The target is a virulence factor domain-containing protein from Nitriliruptor.

Target sequence: MTRRRRSGPPELVVISWRDIPAQVTVSGGDHTAKAMLPARFQRAIDRAAKVAGKTDHQAYIGEWRRAARPVDGDPDEAVTALVRELDAAHDRAGLETLVRQGGLRTPTPSTDHPSPALRLADEPGGSP

Its binding site spans strands and neighbouring helices, and the binder is a 64-residue minibinder with three helices.

Starting binder: NNEEFFEFVADILEIMARRLPGFRREDFERIVEKILERFKKSGDPEVAKKILEEVFKKLFARAR

Structure prediction before any mutation:
Amino acid sequence: MTRRRRSGPPELVVISWRDIPAQVTVSGGDHTAKAMLPARFQRAIDRAAKVAGKTDHQAYIGEWRRAARPVDGDPDEAVTALVRELDAAHDRAGLETLVRQGGLRTPTPSTDHPSPALRLADEPGGSP
Amino acid sequence: NNEEFFEFVADILEIMARRLPGFRREDFERIVEKILERFKKSGDPEVAKKILEEVFKKLFARAR
């Protein structure tokens, strides 16, 4: 009878297809909170997959990404706030640009100053 | 970390399954339970990836 002993501190997790966000959730701890991005994000993912030629099951599944950061404050509020932030950062023109690029953003690495448009800004040096 | 990978798989499954017209939370929960059982038995993270591919085939196949 194993209770919640393996629960780590809660993390705020963004699930994306390439660089298009789809869902924000909390992982770890005793908290469960999640929210989906608005439907236009899902439609953008579908279109981006077609542009990128990633429509068979192996190619499509392989492009999902997970980015995690510590939760600061109430988990439910953190999820809602991040969804709102991602929603506001991706208007229709922005999503259309991502779609045309196959779901890949055109990031400008920023090590010294924060970029207002920097998506998933928790990549301080790229993937390990 | 097997728990992190399992949660990643479950999140992906939900994202993919919820967009289909016949999505039901009961069916999703049953799939997640099956994945957890297989994952616990094997201890191999690649088993979860293979399950994802199988589910994707069913969700995006042209089932008639």

Binder helix 1 lies across target strand residues I15, Q23, W64 and R66, while helix 3 meets the target's helical H57, Y60 and I61. All structures and binding effects here are computed, not measured. Each mutant is made from, and compared with, the best design so far, called the template.

## Mutant 1

What does K50R in binder helix 3 do?

Prediction: Computed binding is essentially unchanged, and the template stays. Both side chains are positive, and neither keeps contact with the target.

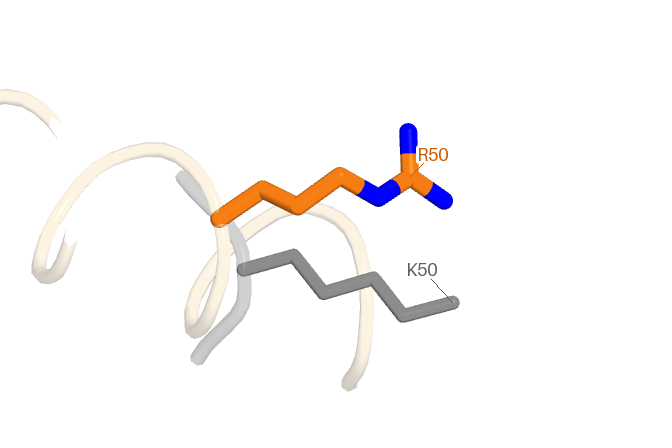
K50R, with the old binder overlaid on the new pose and no target residue near enough to draw; close-ups show old side chains gray, new ones orange and target residues blue. These views use one predicted model apiece and draw its polar contacts as dashes; the discussion ignores those that don't recur across predictions.

## Mutant 2

What if F56Y adds a hydroxyl in helix 3?

Prediction: This is a better predicted binder and becomes the template. The ring still rests against target D56, H57 and Y60, trading I61 for T55. A new hydrogen bond to the T55 backbone probably explains the gain.

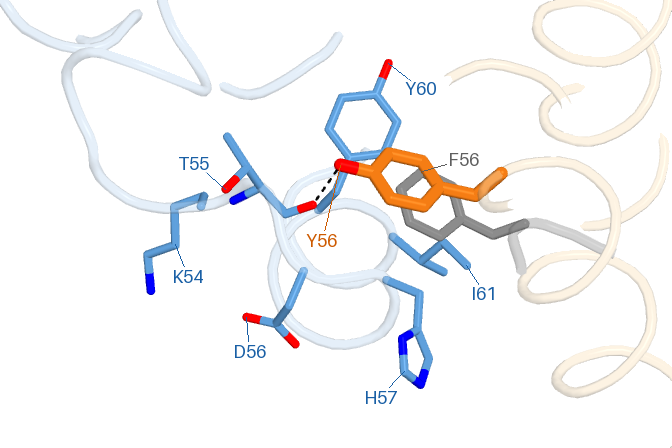
F56Y among target T55, D56, H57, Y60 and I61.

## Mutant 3

How does A10E/D11S/R19K in helix 1 fare?

Prediction: Computed binding goes down. Binder E10 grazes target R3, S11 adds a hydrogen bond to target Q23, and K19 keeps the salt bridge to target D46 but loses Q42. The binder shifts, and its Y56 leaves target D56. No single mutation can be blamed.

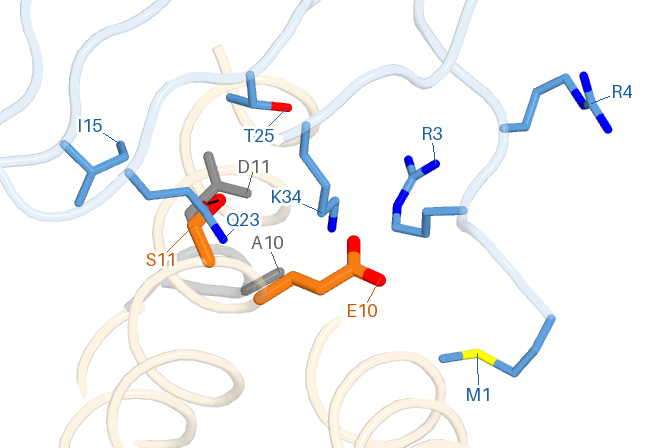
D11S and A10E with target R3, I15, Q23 and K34.

## Mutant 4

What follows from L52M in helix 3?

Prediction: The mutant is less likely to bind, by the model. Either residue touches target I61, but the binder shifts. Branched leucine may seat the helix more firmly than flexible methionine.

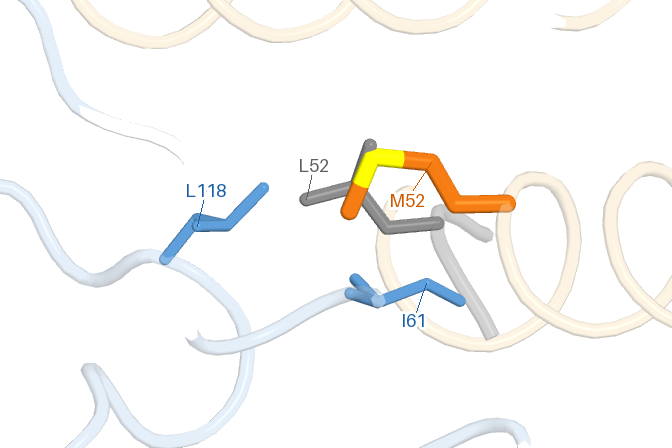
L52M beside target I61 and L118.

## Mutant 5

Does moving a side-chain branch with I15L in helix 1 matter?

Prediction: It is predicted to impair binding. Both isomers touch target I15, A22, Q23, M36 and W64, and binder D11 even gains a salt bridge to target K34. The contacts do not explain the loss.

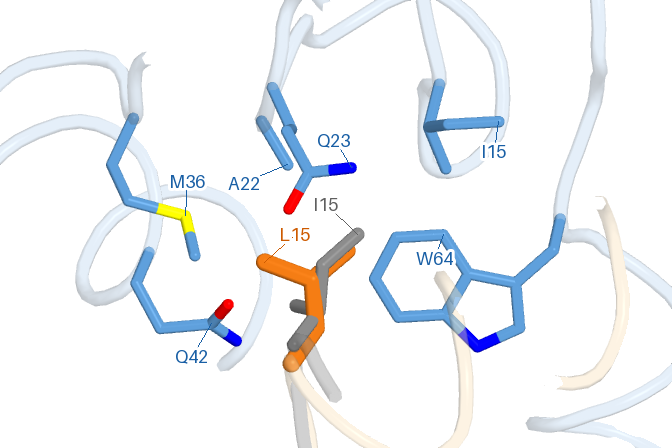
Binder I15L among target I15, A22, Q23, M36 and W64.

## Mutant 6

What about E33R/K49L/K50R, across helices 2 and 3?

Prediction: Computed binding goes up, and all three mutations enter the template. Position 33 loses target R3, and no new side chain makes a lasting contact in this comparison. Binder M16 gains target Y60, while Y56 stops packing against target T55. The cause is unclear, though K50R alone was neutral earlier.

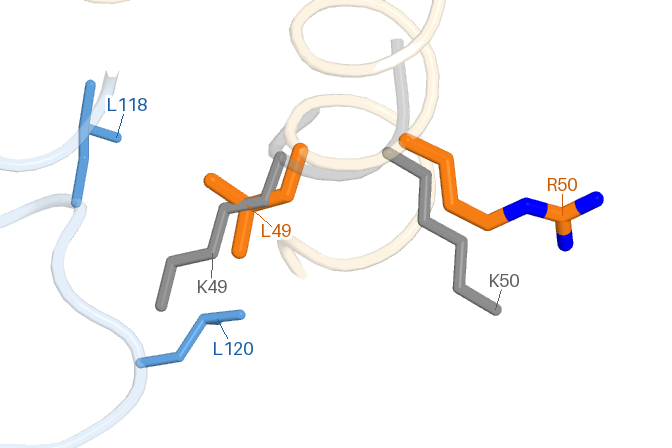
K49L and K50R with target L118 and L120.

## Mutant 7

What happens with Y56F/F60L/R64F, in helix 3 and the tail?

Prediction: The result is a poorer predicted binder. F56 loses the hydrogen bond to target T55, and L60 gives up target D46 and Y60, only brushing T55. F64 gains target D46, A49, K50 and Y60, apparently too little to compensate.

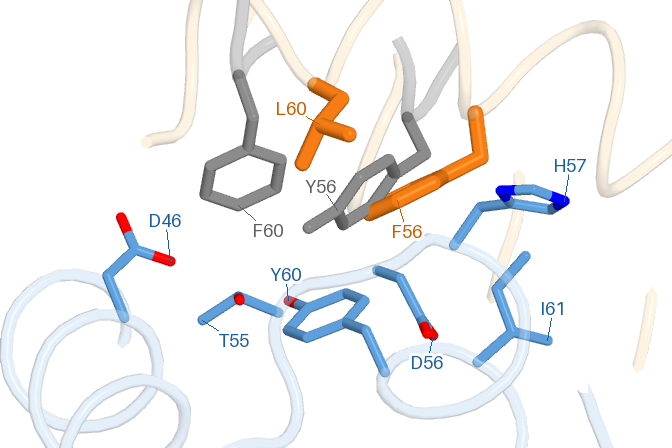
Y56F and F60L with target D46, T55, H57 and Y60.

## Mutant 8

How does E4L, early in helix 1, affect binding?

Prediction: It is predicted to improve binding and joins the template. The salt bridge to target R66 disappears, but leucine still lies against that residue. Arginine's hydrocarbon stem may favor a nonpolar neighbour, and exposed salt bridges often contribute little.

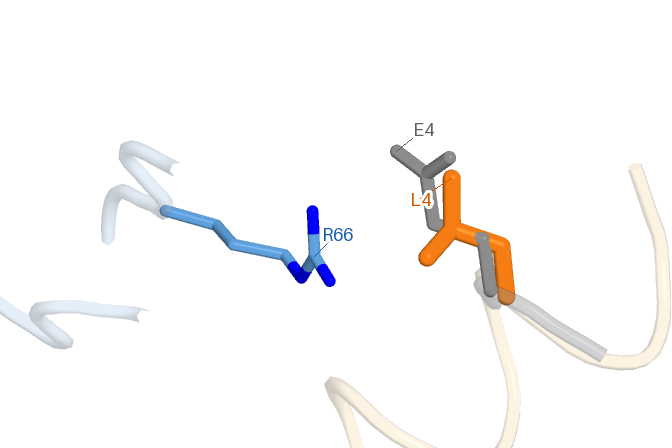
E4L beside target R66.

## Mutant 9

What does D11S in helix 1 do alone?

Prediction: Computed binding goes down sharply. Serine keeps target I15 and hydrogen-bonds to Q23, but packing is lost between binder E14 and target K34, and between binder F60 and target D46. Aspartate's charge near K34 may help position the helix.

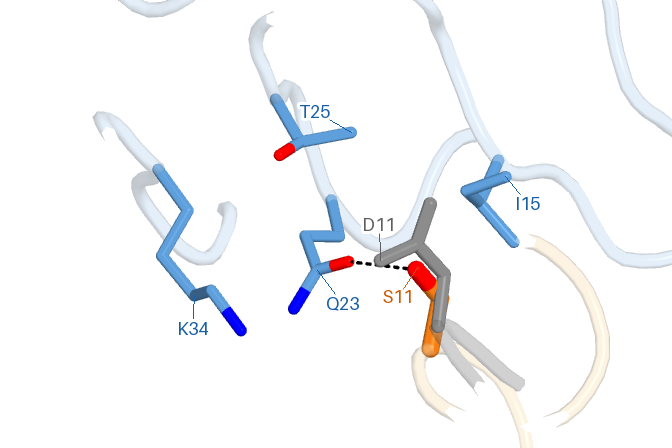
D11S with target I15, Q23, T25 and K34.

## Mutant 10

And R19K alone, further along that helix?

Prediction: This is a much poorer predicted binder. Lysine still pairs with target D46 but loses Q42. Binder K57 gains target H57, yet Y56 loses target D56, and F60 loses target D46 and Y60. Arginine's broad, flat tip seems to offer support that charge alone cannot.

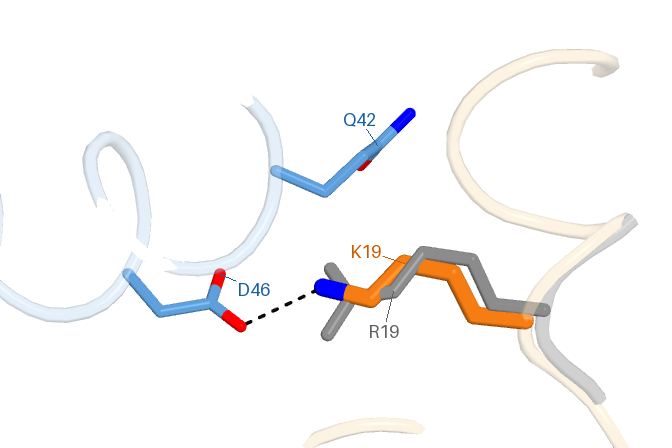
R19K with target Q42 and D46.

## Mutant 11

What if E3R reverses a charge at the start of helix 1?

Prediction: Computed binding holds about level, so the template stays. Glutamate has no regular partner, and arginine approaches the similarly charged target R6 at no evident cost.

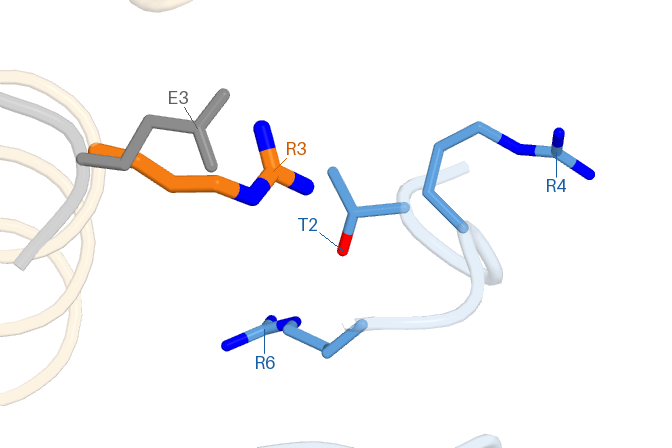
E3R near target T2, R4 and R6.

## Mutant 12

How does K57R in helix 3 fare?

Prediction: The mutant is about as likely to bind, by the model, and is not kept. The charge is conserved, and neither residue consistently reaches the target.

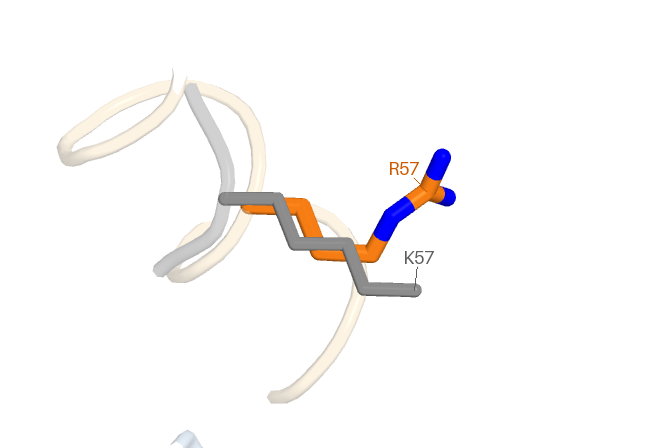
K57R, with no target residue near enough to draw.

## Mutant 13

What comes of F8Q in helix 1?

Prediction: It is predicted to impair binding severely. Phenylalanine nestles against target I15, W64, R65 and R66, whereas the mutant cannot be placed reliably. A polar amide probably cannot replace the ring on this largely nonpolar surface.

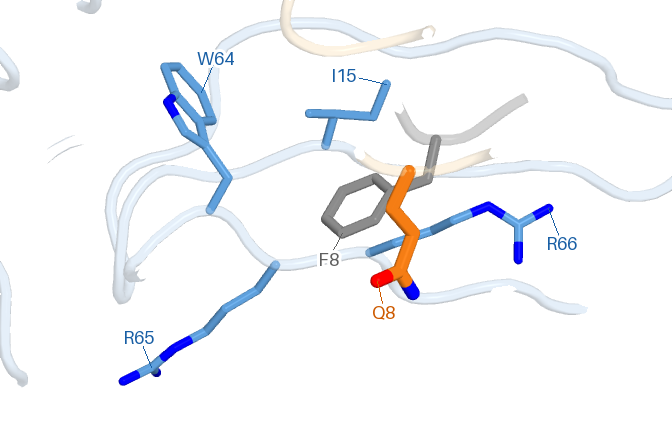
F8Q with target I15, W64, R65 and R66.

## Mutant 14

What does I15S/E53N/F60I do across helices 1 and 3?

Prediction: The mutant is far less likely to bind, by the model. In the template, I15 covers the target strands, E53 meets target H57, and F60 meets target D46 and Y60. The mutant's placement is uncertain. Lost nonpolar bulk is a plausible cause, but the three effects cannot be separated.

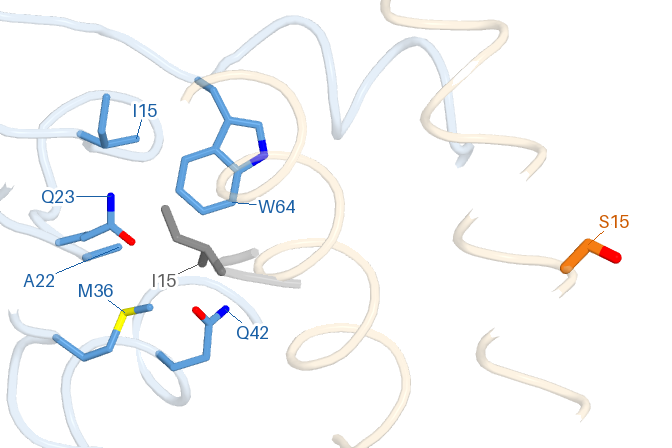
Binder I15S, overlaid on the earlier pose, with target I15, A22, Q23, M36 and W64.

## Mutant 15

What if E53K reverses a charge in helix 3?

Prediction: Computed binding drops steeply. Contact with target H57 disappears and the binder shifts, suggesting that the histidine prefers an acidic neighbour.

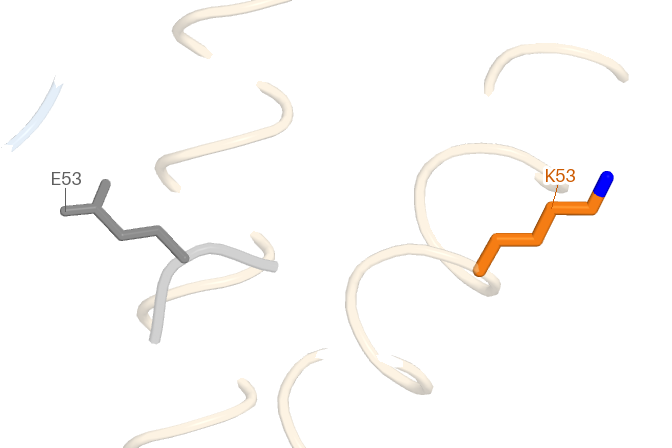
E53K, with the old binder overlaid on the new pose and no target residue near enough to draw.

## Mutant 16

How about a ring at that position, E53Y?

Prediction: It makes a far poorer predicted binder. Tyrosine keeps target H57 and adds Q58, and binder D11 gains a salt bridge to target K34. However, Y56 loses target D56 and its hydrogen bond to T55, and F60 loses target D46. Touching H57 seems insufficient, and glutamate may help align helix 3.

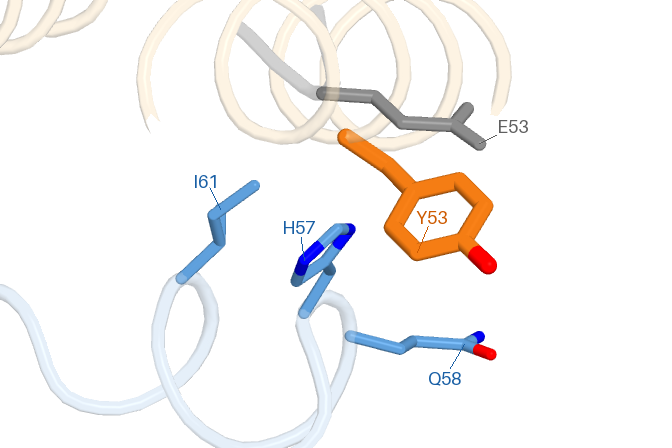
E53Y with target H57, Q58 and I61.

## Mutant 17

What results from E3R/D11S/E14D in helix 1?

Prediction: Computed binding falls a long way. Binder R3 has no lasting partner, and S11 still touches target I15. The shorter D14 keeps the salt bridge to target K34 and hydrogen-bonds to Q23, but no longer packs against K34. D11S alone could account for the loss, so the effect of E14D is unknown.

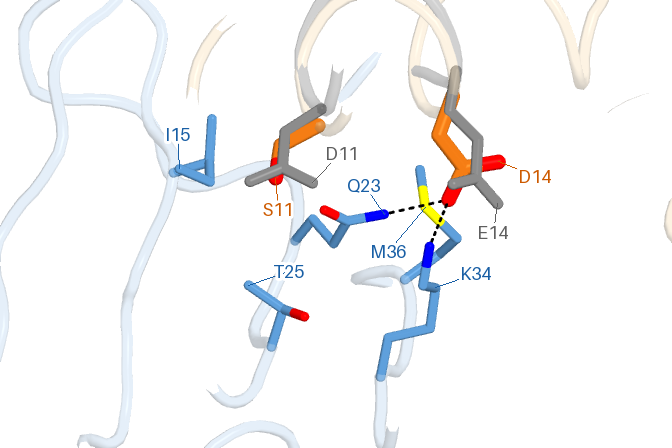
D11S and E14D with target I15, Q23, K34 and M36.

## What the target wants

The best design is mutant 8, carrying E4L/E33R/K49L/K50R/F56Y. It is a far better predicted binder than the start, with a confidently modelled interface.

Final binder: NNELFFEFVADILEIMARRLPGFRREDFERIVRKILERFKKSGDPEVALRILEEVYKKLFARAR

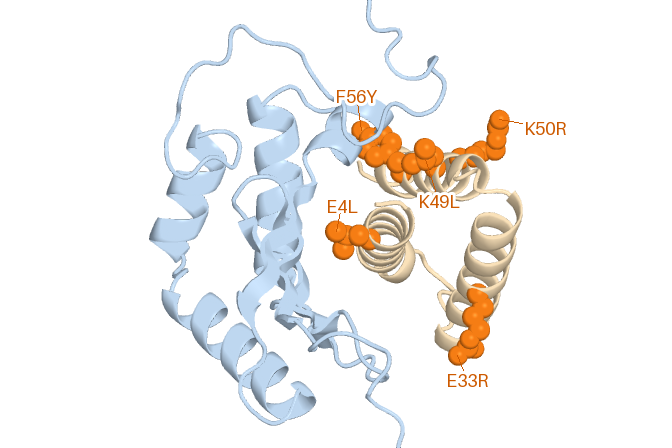
The final complex, with the target pale blue, the binder pale orange and E4L/E33R/K49L/K50R/F56Y as orange spheres.

In binder helix 1, the predictions favor a nonpolar face on the target strands: leucine at 4, an aromatic ring at 8 and isoleucine at 15. Alongside it they favor aspartate at 11, near the pairing of binder E14 with target K34, and arginine at 19 against target Q42 and D46.

In helix 3, they favor leucine at 52 on target I61, glutamate at 53 beside H57, and tyrosine at 56 reaching the T55 backbone. In the final model, binder F60 meets target D46 and Y60, and binder L49 meets target L120, though neither position is tested alone.

The predictions argue against a polar residue at 8, serine at 11, and lysine or tyrosine at 53. Even the conservative I15L, R19K and L52M lower computed binding, while arginine is tolerated at the peripheral positions 3, 50 and 57.